The target was a RidA family protein from Myxococcia, and the sequence used may cover just one domain of it. The binder was a 112-residue nanobody, numbered here sequentially along its chain rather than by an antibody scheme. All structures and binding effects below were predicted by a model, and none was measured in an experiment.

Target sequence: MQTQYDDWHIAPGLLVGDTLYCSGQIGIGPDGSLSSDPATQFAQAFETVGKILEAAGGGFEDIVEISSFHIDLLDHMETFTKTRAHYIQKPYPAETAVGVAELGIPGALVEIKATAVLQGSQE

Starting nanobody: EVQLVESGGGLVQAGGSLRLSCVASGIDIDGNFLAWYRQPPGNERDWVATISNGYRRYADSVKGRFTVSRDNAKNTLYLQMNSLEPEDTATYYCWDLIRDIWGQGTLVTVSS

Predicted complex (target, then binder):
Amino acid sequence: MQTQYDDWHIAPGLLVGDTLYCSGQIGIGPDGSLSSDPATQFAQAFETVGKILEAAGGGFEDIVEISSFHIDLLDHMETFTKTRAHYIQKPYPAETAVGVAELGIPGALVEIKATAVLQGSQE
Amino acid sequence: EVQLVESGGGLVQAGGSLRLSCVASGIDIDGNFLAWYRQPPGNERDWVATISNGYRRYADSVKGRFTVSRDNAKNTLYLQMNSLEPEDTATYYCWDLIRDIWGQGTLVTVSS
Repeated sequence: MQTQYDDWHIAPGLLVGDTLYCSGQIGIGPDGSLSSDPATQFAQAFETVGKILEAAGGGFEDIVEISSFHIDLLDHMETFTKTRAHYIQKPYPAETAVGVAELGIPGALVEIKATAVLQGSQE
Repeated sequence: EVQLVESGGGLVQAGGSLRLSCVASGIDIDGNFLAWYRQPPGNERDWVATISNGYRRYADSVKGRFTVSRDNAKNTLYLQMNSLEPEDTATYYCWDLIRDIWGQGTLVTVSS
């Protein structure tokens, strides 16, 4: 998230009232590496989204909409669906998943963008 | 180099107040996504409050008693804690989401 903010001038998350806008996240791990294993990349992308949610006191259950952008979506669909099931619980968000020609980082297989409506009250 | 340093913790009686400070260096806290967490003795870290883009959120257990704020000129995040209860006893940490860094923590002990 630091590179996204410092170098690309993109907020990883933006809070407006009770709505949290998460910028798209790819599967770069805590060590800054991008795994060649699709399951690992997909999990890391969700973990980063989860970190943004946690920073606002939310969780995956607060997500109302997800968009995912994939390299070779049909080849990876089963793996992505299995990975997502560990993070996305009822009630399920509105969702779009599409294949794209490329993502902004070489070797990236997925980019996940989420919007959450946080429960509880702001002051 | 980026650092967060908490201070202001201590021993206080129930019903009392404390103000915690988190001084940032190496970054500008304006526009950042900043949070307070606390770790009660023997328990996991719990979210307390967040400030981002002028919006503030609080855990239900502290709402109405705690206030998060920041002073951009001093590059400092604050947590004003009022009406303290023994259940508020914990080590309090500040966290910067963007850099995924934590302070070292400041201990708050609330005695009955």

The site on the target combined a strand running from Gly13 to Val16, a helical stretch from Lys51 to Ala56, and residues near both ends of the chain. The starting nanobody laid CDR2 along the strand, with CDR1 Phe33 between strand and helix. Its CDR3 reached the helix and the N-terminal region, forming salt bridges from Arg99 to target Asp6 and from Asp100 to target Lys51. Each round mutated the baseline, meaning the best nanobody so far.

Round 1 tested S52N in CDR2, where the serine had rested against target Leu15. The mutant ranked higher and became the baseline. Asn52 kept that contact and added a hydrogen bond to the Leu15 backbone, while the backbones of nanobody Gly31 and Tyr58 gained bonds to target Tyr5 and Ser121. The longer amide probably reached a polar group on the strand that serine could not.

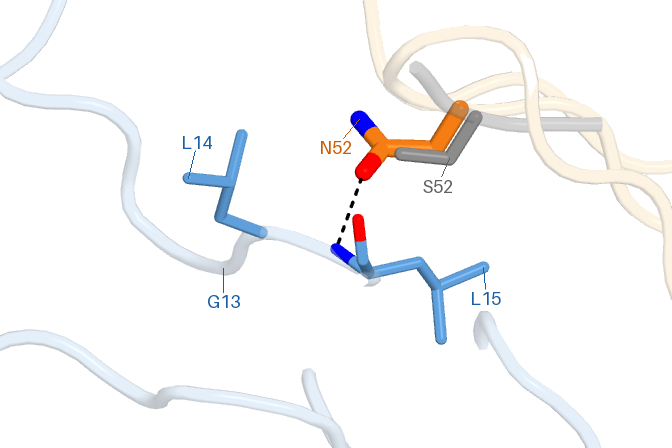
S52N beside target Gly13, Leu14 and Leu15, with the old side chain in gray, the new one in orange and the target's residues in blue. Only one of the repeated predictions is pictured each time, with dashes for its possible hydrogen bonds; only those that persist from model to model count as bonds in the text.

Round 2 paired A35N in CDR1 with N53I in CDR2. Ala35 had only grazed target Ala55, whereas Asn53 had touched target Leu14 and hydrogen-bonded to the Leu15 backbone. The pair was predicted to bind worse. Asn35 made fuller contact with Ala55, and Ile53 still met Leu14, but the strand bond disappeared, along with bonds to target Tyr5 and Ser121. Isoleucine's lack of a polar group may have mattered, although the two mutations were not separated.

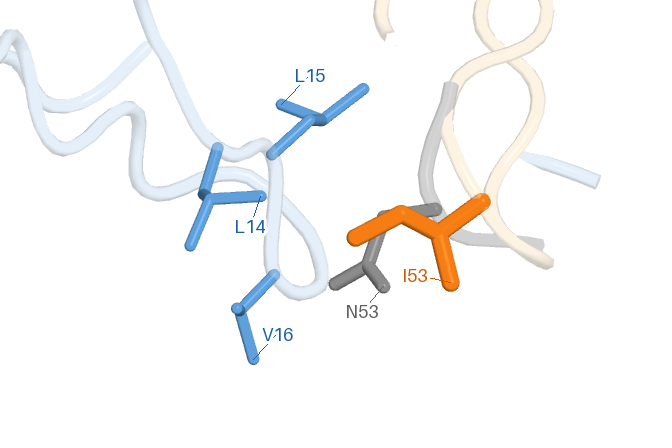
N53I with target Leu14, Leu15 and Val16.

In round 3, Y55W replaced a CDR2 tyrosine that lay across target Leu15, Val16 and Gly17. The modelled interaction was about as strong as before, so the baseline stayed. Tryptophan covered the same three residues, while nanobody Phe33 and Tyr58 lost some contacts. Either aromatic ring seemed to suit this surface.

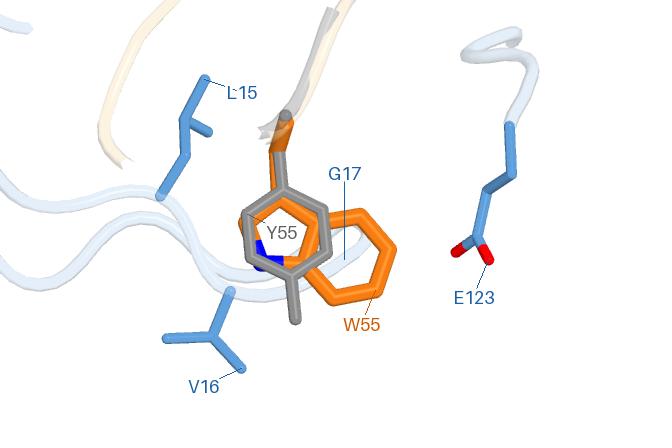
Y55W with target Leu15, Val16, Gly17 and Glu123.

Round 4 introduced R56F in CDR2, where arginine had shared a backbone-to-backbone hydrogen bond with target Glu123. The ranking hardly moved, and the mutation was not kept. Phe56 only brushed target Gln122 and Glu123, and nanobody Asn52 picked up a bond to the backbone of target Gly13. The link to the target's last residue apparently counted for little.

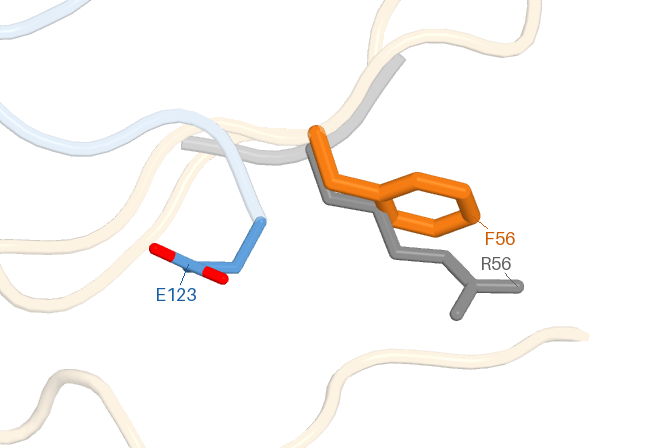
R56F next to target Glu123.

Round 5 combined F33W and R99T. Phe33 had nestled among target Gly13, Leu15, Leu20, Ala55 and Ala56, and Arg99 had touched target Gln2 besides pairing with Asp6. This design came out behind in the prediction. Trp33 kept those neighbors and added Leu14, but Thr99 had no salt bridge, and framework Tyr37 lost its bond to the backbone of target Glu54. Either the missing charge or a shift caused by the larger ring could have been responsible.

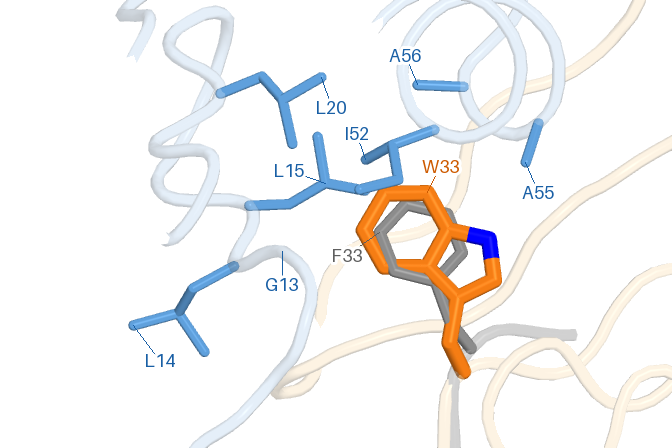
F33W among target Gly13, Leu14, Leu15, Leu20, Ile52, Ala55 and Ala56.

Round 6 made the mutation N52M, replacing the asparagine bonded to the backbone of target Leu15. By the model, the result was less likely to bind. Methionine spread over target Gly13, Leu14 and Leu15 without making that bond, and the two backbone bonds gained in round 1 vanished. Taken with the serine result, this suggested that a well-placed polar group mattered more here than added nonpolar surface.

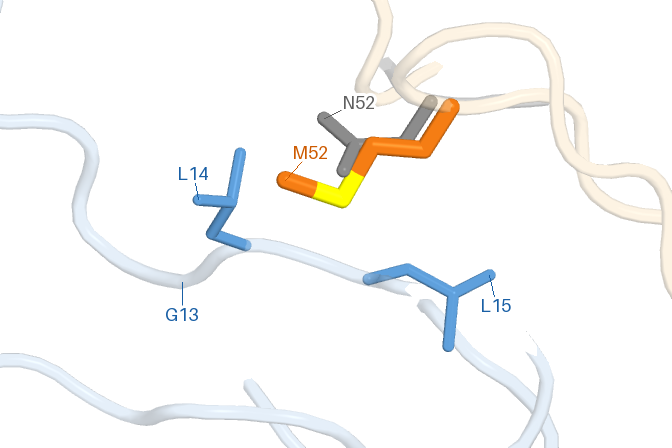
N52M with target Gly13, Leu14 and Leu15.

Round 7 tried R56K with L97R. Arg56 had held the backbone link to target Glu123, and CDR3 Leu97 had contacted target Met1, Lys51, Ile52 and Ala55. The double mutant ranked lower. Lys56 lay against Glu123, while Arg97 retained only Lys51 and Ala55. A positive charge in a largely nonpolar spot, beside a target lysine, was a plausible cause.

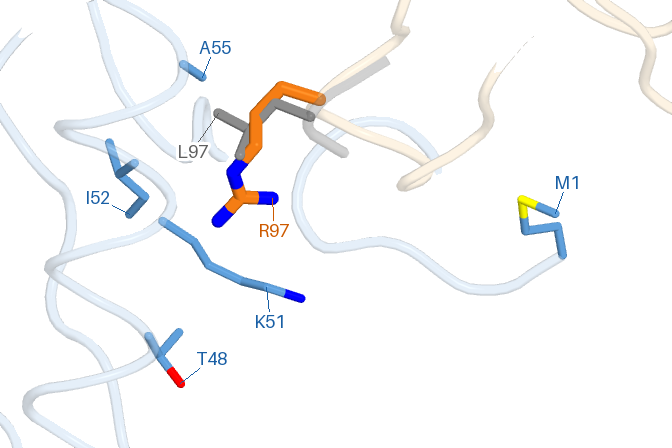
L97R with target Met1, Thr48, Lys51, Ile52 and Ala55.

Round 8 took R56K alone, again replacing the arginine linked to target Glu123. Predicted binding was essentially unchanged, and the baseline remained. Lys56 made only glancing contact with target Gln122 and Glu123. Since this mutation was tolerated by itself, L97R became the likely source of the previous round's decline.

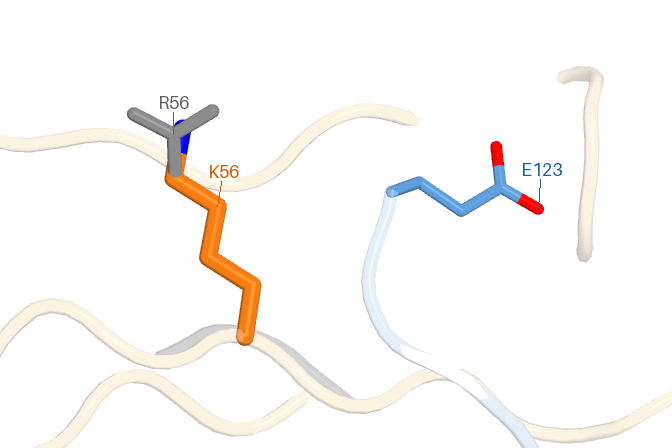
R56K next to target Glu123.

Round 9 joined N53I to Y58G, both in CDR2. Asn53 had bonded to the target strand, and Tyr58 had rested on target Glu123 while its backbone bonded to Ser121. The modelled interaction became far weaker. Ile53 again kept only Leu14, and Gly58 scarcely reached Ser121. The drop exceeded that of round 2, perhaps because glycine also loosened the nanobody's own structure, but Y58G was never tested alone.

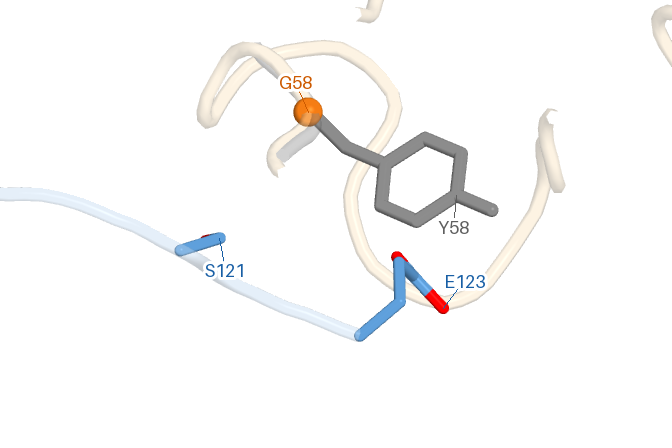
Y58G with target Ser121 and Glu123.

Round 10 applied F33T and R57S. Phe33 had sat between the target's strand and helix, while CDR2 Arg57 had lain against target Leu15 and Leu118 and bonded to the backbones of Ala56 and Gln119. The design fell far behind in the prediction. The model could not place it on the target with confidence, so no new contacts could be read. Shortening two well-connected side chains at once may have removed too much support.

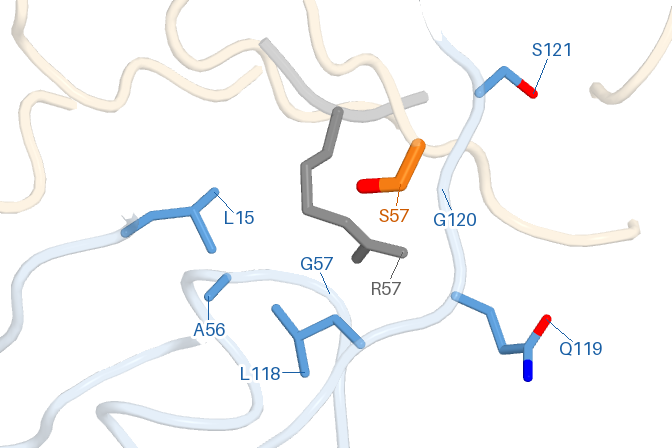
R57S with target Leu15, Ala56, Gly57, Leu118, Gln119, Gly120 and Ser121.

In round 11, F33L and L97D changed two nonpolar residues that both touched target Ala55, with Phe33 also reaching the strand and Leu97 reaching Ile52. The model judged this variant less likely to bind. Leu33 touched its neighbors only lightly, and Asp97 turned to target Pro12 and the Gly13 backbone. Nanobody Tyr37 and Asn53 lost their hydrogen bonds. As with arginine, a charge at position 97 may have fitted poorly, though F33L could also have contributed.

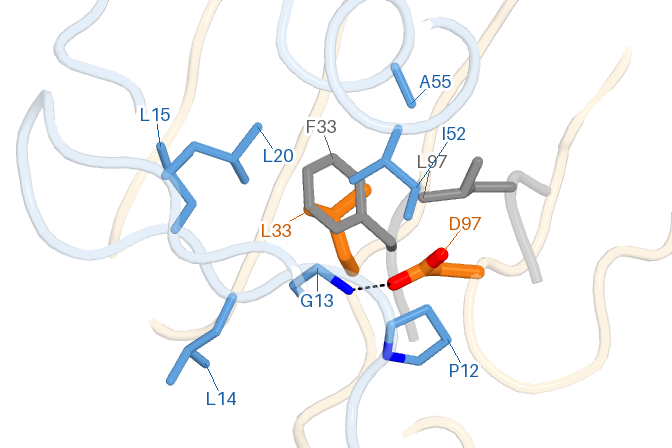
F33L and L97D with target Pro12, Gly13, Leu14, Leu15, Leu20, Ile52 and Ala55.

Round 12 placed two aromatics in CDR2 through T50Y and N53F. Thr50 had touched target Ala56 and bonded to the Ala55 backbone, and Asn53 had bonded to the Leu15 backbone. The mutant ranked far lower. Tyr50 met target Leu15, Ala55 and Ala56, and Phe53 met Leu14, but neither hydrogen bond survived. Nanobody Phe33 moved toward target Tyr5, Ala11 and Pro12, suggesting that the added bulk had displaced the interface.

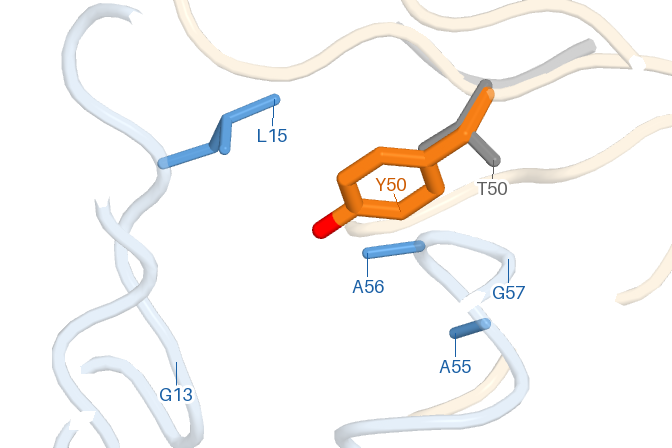
T50Y with target Gly13, Leu15, Ala55, Ala56 and Gly57.

Round 13 tested A59S and R99E. CDR2 Ala59 had been in marginal contact with target Ser121, and Arg99 had formed the salt bridge to target Asp6. Predicted binding got worse. Ser59 found no lasting partner, while Glu99 hydrogen-bonded to target Gln2 but brought its negative charge close to Asp6. Repulsion was a likely explanation, consistent with the decline when the salt bridge was lost in round 5.

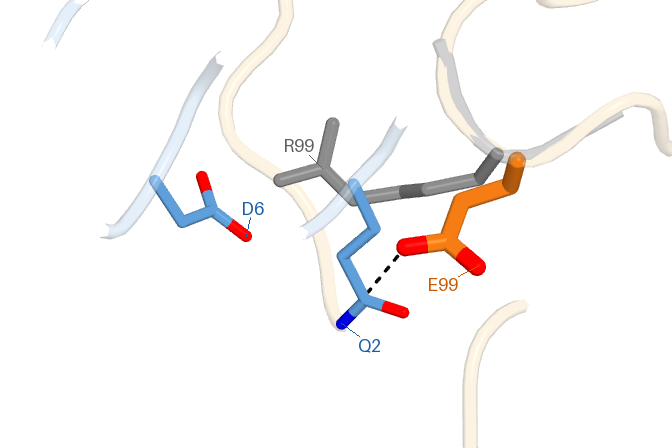
R99E with target Gln2 and Asp6.

Round 14 combined N32S with Y55W. CDR1 Asn32 had just skimmed target Tyr5, and Tyr55 had covered target Leu15 through Gly17. The pair came out ahead in the prediction, and both mutations entered the baseline. Ser32 still only skimmed Tyr5, Trp55 additionally reached target Glu123, and nanobody Trp95 gained contact with target Glu54. Because Y55W alone had been neutral, the gain seemed to need N32S, alone or in combination. The contacts at position 32 did not explain why.

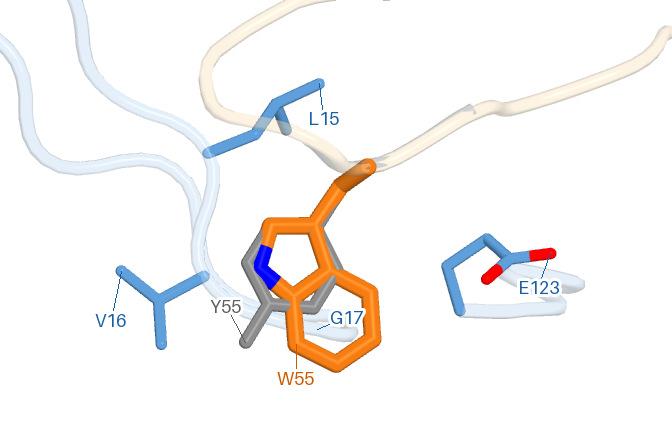
Y55W with target Leu15, Val16, Gly17 and Glu123.

Round 15 made F33A and I98F. Phe33 had spanned the target's strand and helix, and CDR3 Ile98 had touched target Tyr5 and Pro12 and shared a backbone bond with Gln2. The modelled interaction weakened. Ala33 had no consistent contact, whereas Phe98 spread over target Tyr5, Ala11, Pro12 and Gly13 without the Gln2 bond. Alanine may have been too small to reach the helix, or the new ring may have disturbed CDR3.

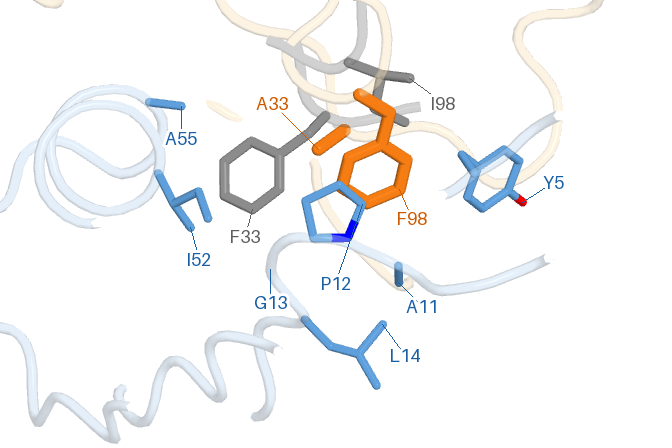
I98F and F33A with target Tyr5, Ala11, Pro12, Gly13, Leu14, Ile52 and Ala55.

Round 16 changed the same two residues through F33L and I98N, replacing the phenylalanine between target strand and helix and the isoleucine against target Tyr5 and Pro12. This design was predicted to bind better and became the baseline. Leu33 contacted only target Ala55, and Asn98 stayed on Tyr5 and Pro12 without the Gln2 bond. Nanobody Leu97 gained target Pro12 and Arg99 gained Tyr5, while Asn53 lost its strand contacts. CDR3 may have settled more favorably, but the contacts gave no clear explanation and neither mutation could be credited alone.

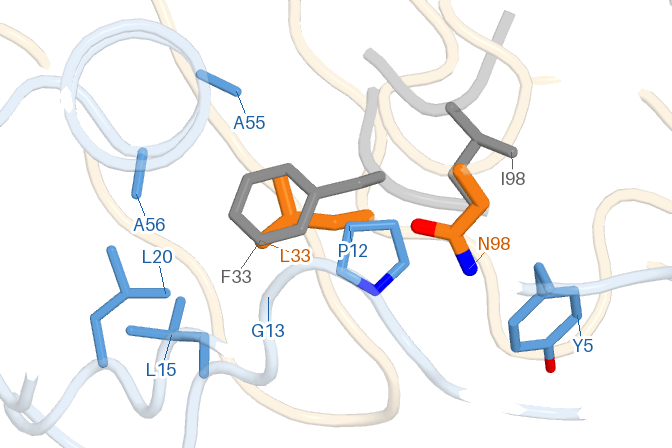
F33L and I98N with target Tyr5, Pro12, Gly13, Leu15, Leu20, Ala55 and Ala56.

That design was the best overall. It carried N32S, F33L, S52N, Y55W and I98N, ranked far higher than the starting nanobody, and had a confidently predicted interface.

Final nanobody: EVQLVESGGGLVQAGGSLRLSCVASGIDIDGSLLAWYRQPPGNERDWVATINNGWRRYADSVKGRFTVSRDNAKNTLYLQMNSLEPEDTATYYCWDLNRDIWGQGTLVTVSS

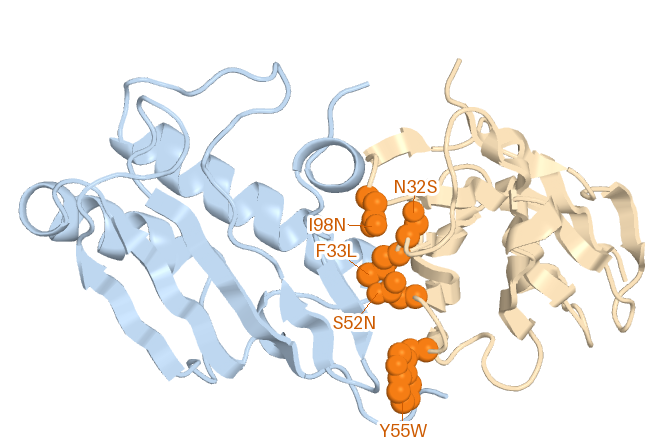
The whole final complex, with the target in pale blue, the nanobody in pale orange and the side chains that differ from the start as orange spheres.

The predictions favored a binder that hydrogen-bonded to the target's exposed backbone while covering the nonpolar surface beside it. Along the Leu15 strand, this meant asparagine at nanobody position 52, the clearest single gain, and an aromatic at 55. At the helix end, nanobody Tyr37, Thr50 and Arg57 bonded to the backbones of target Glu54, Ala55 and Ala56, with nanobody Trp47 and Trp95 packed alongside. Leucine suited position 97, and position 33 accepted phenylalanine or, in combination with Asn98, leucine. Nanobody Arg99 and Asp100 supplied opposite charges to target Asp6 and Lys51, while position 56 tolerated varied side chains.

The model disfavored methionine at nanobody position 52 and, by inference, arginine at 97. On evidence from paired mutations only, it also disfavored aspartate at 97, loss of the positive charge at 99, bulk at 50, nonpolar residues at 53, and small residues at 33, 57 or 58. Touching more of the target did not by itself improve predicted binding.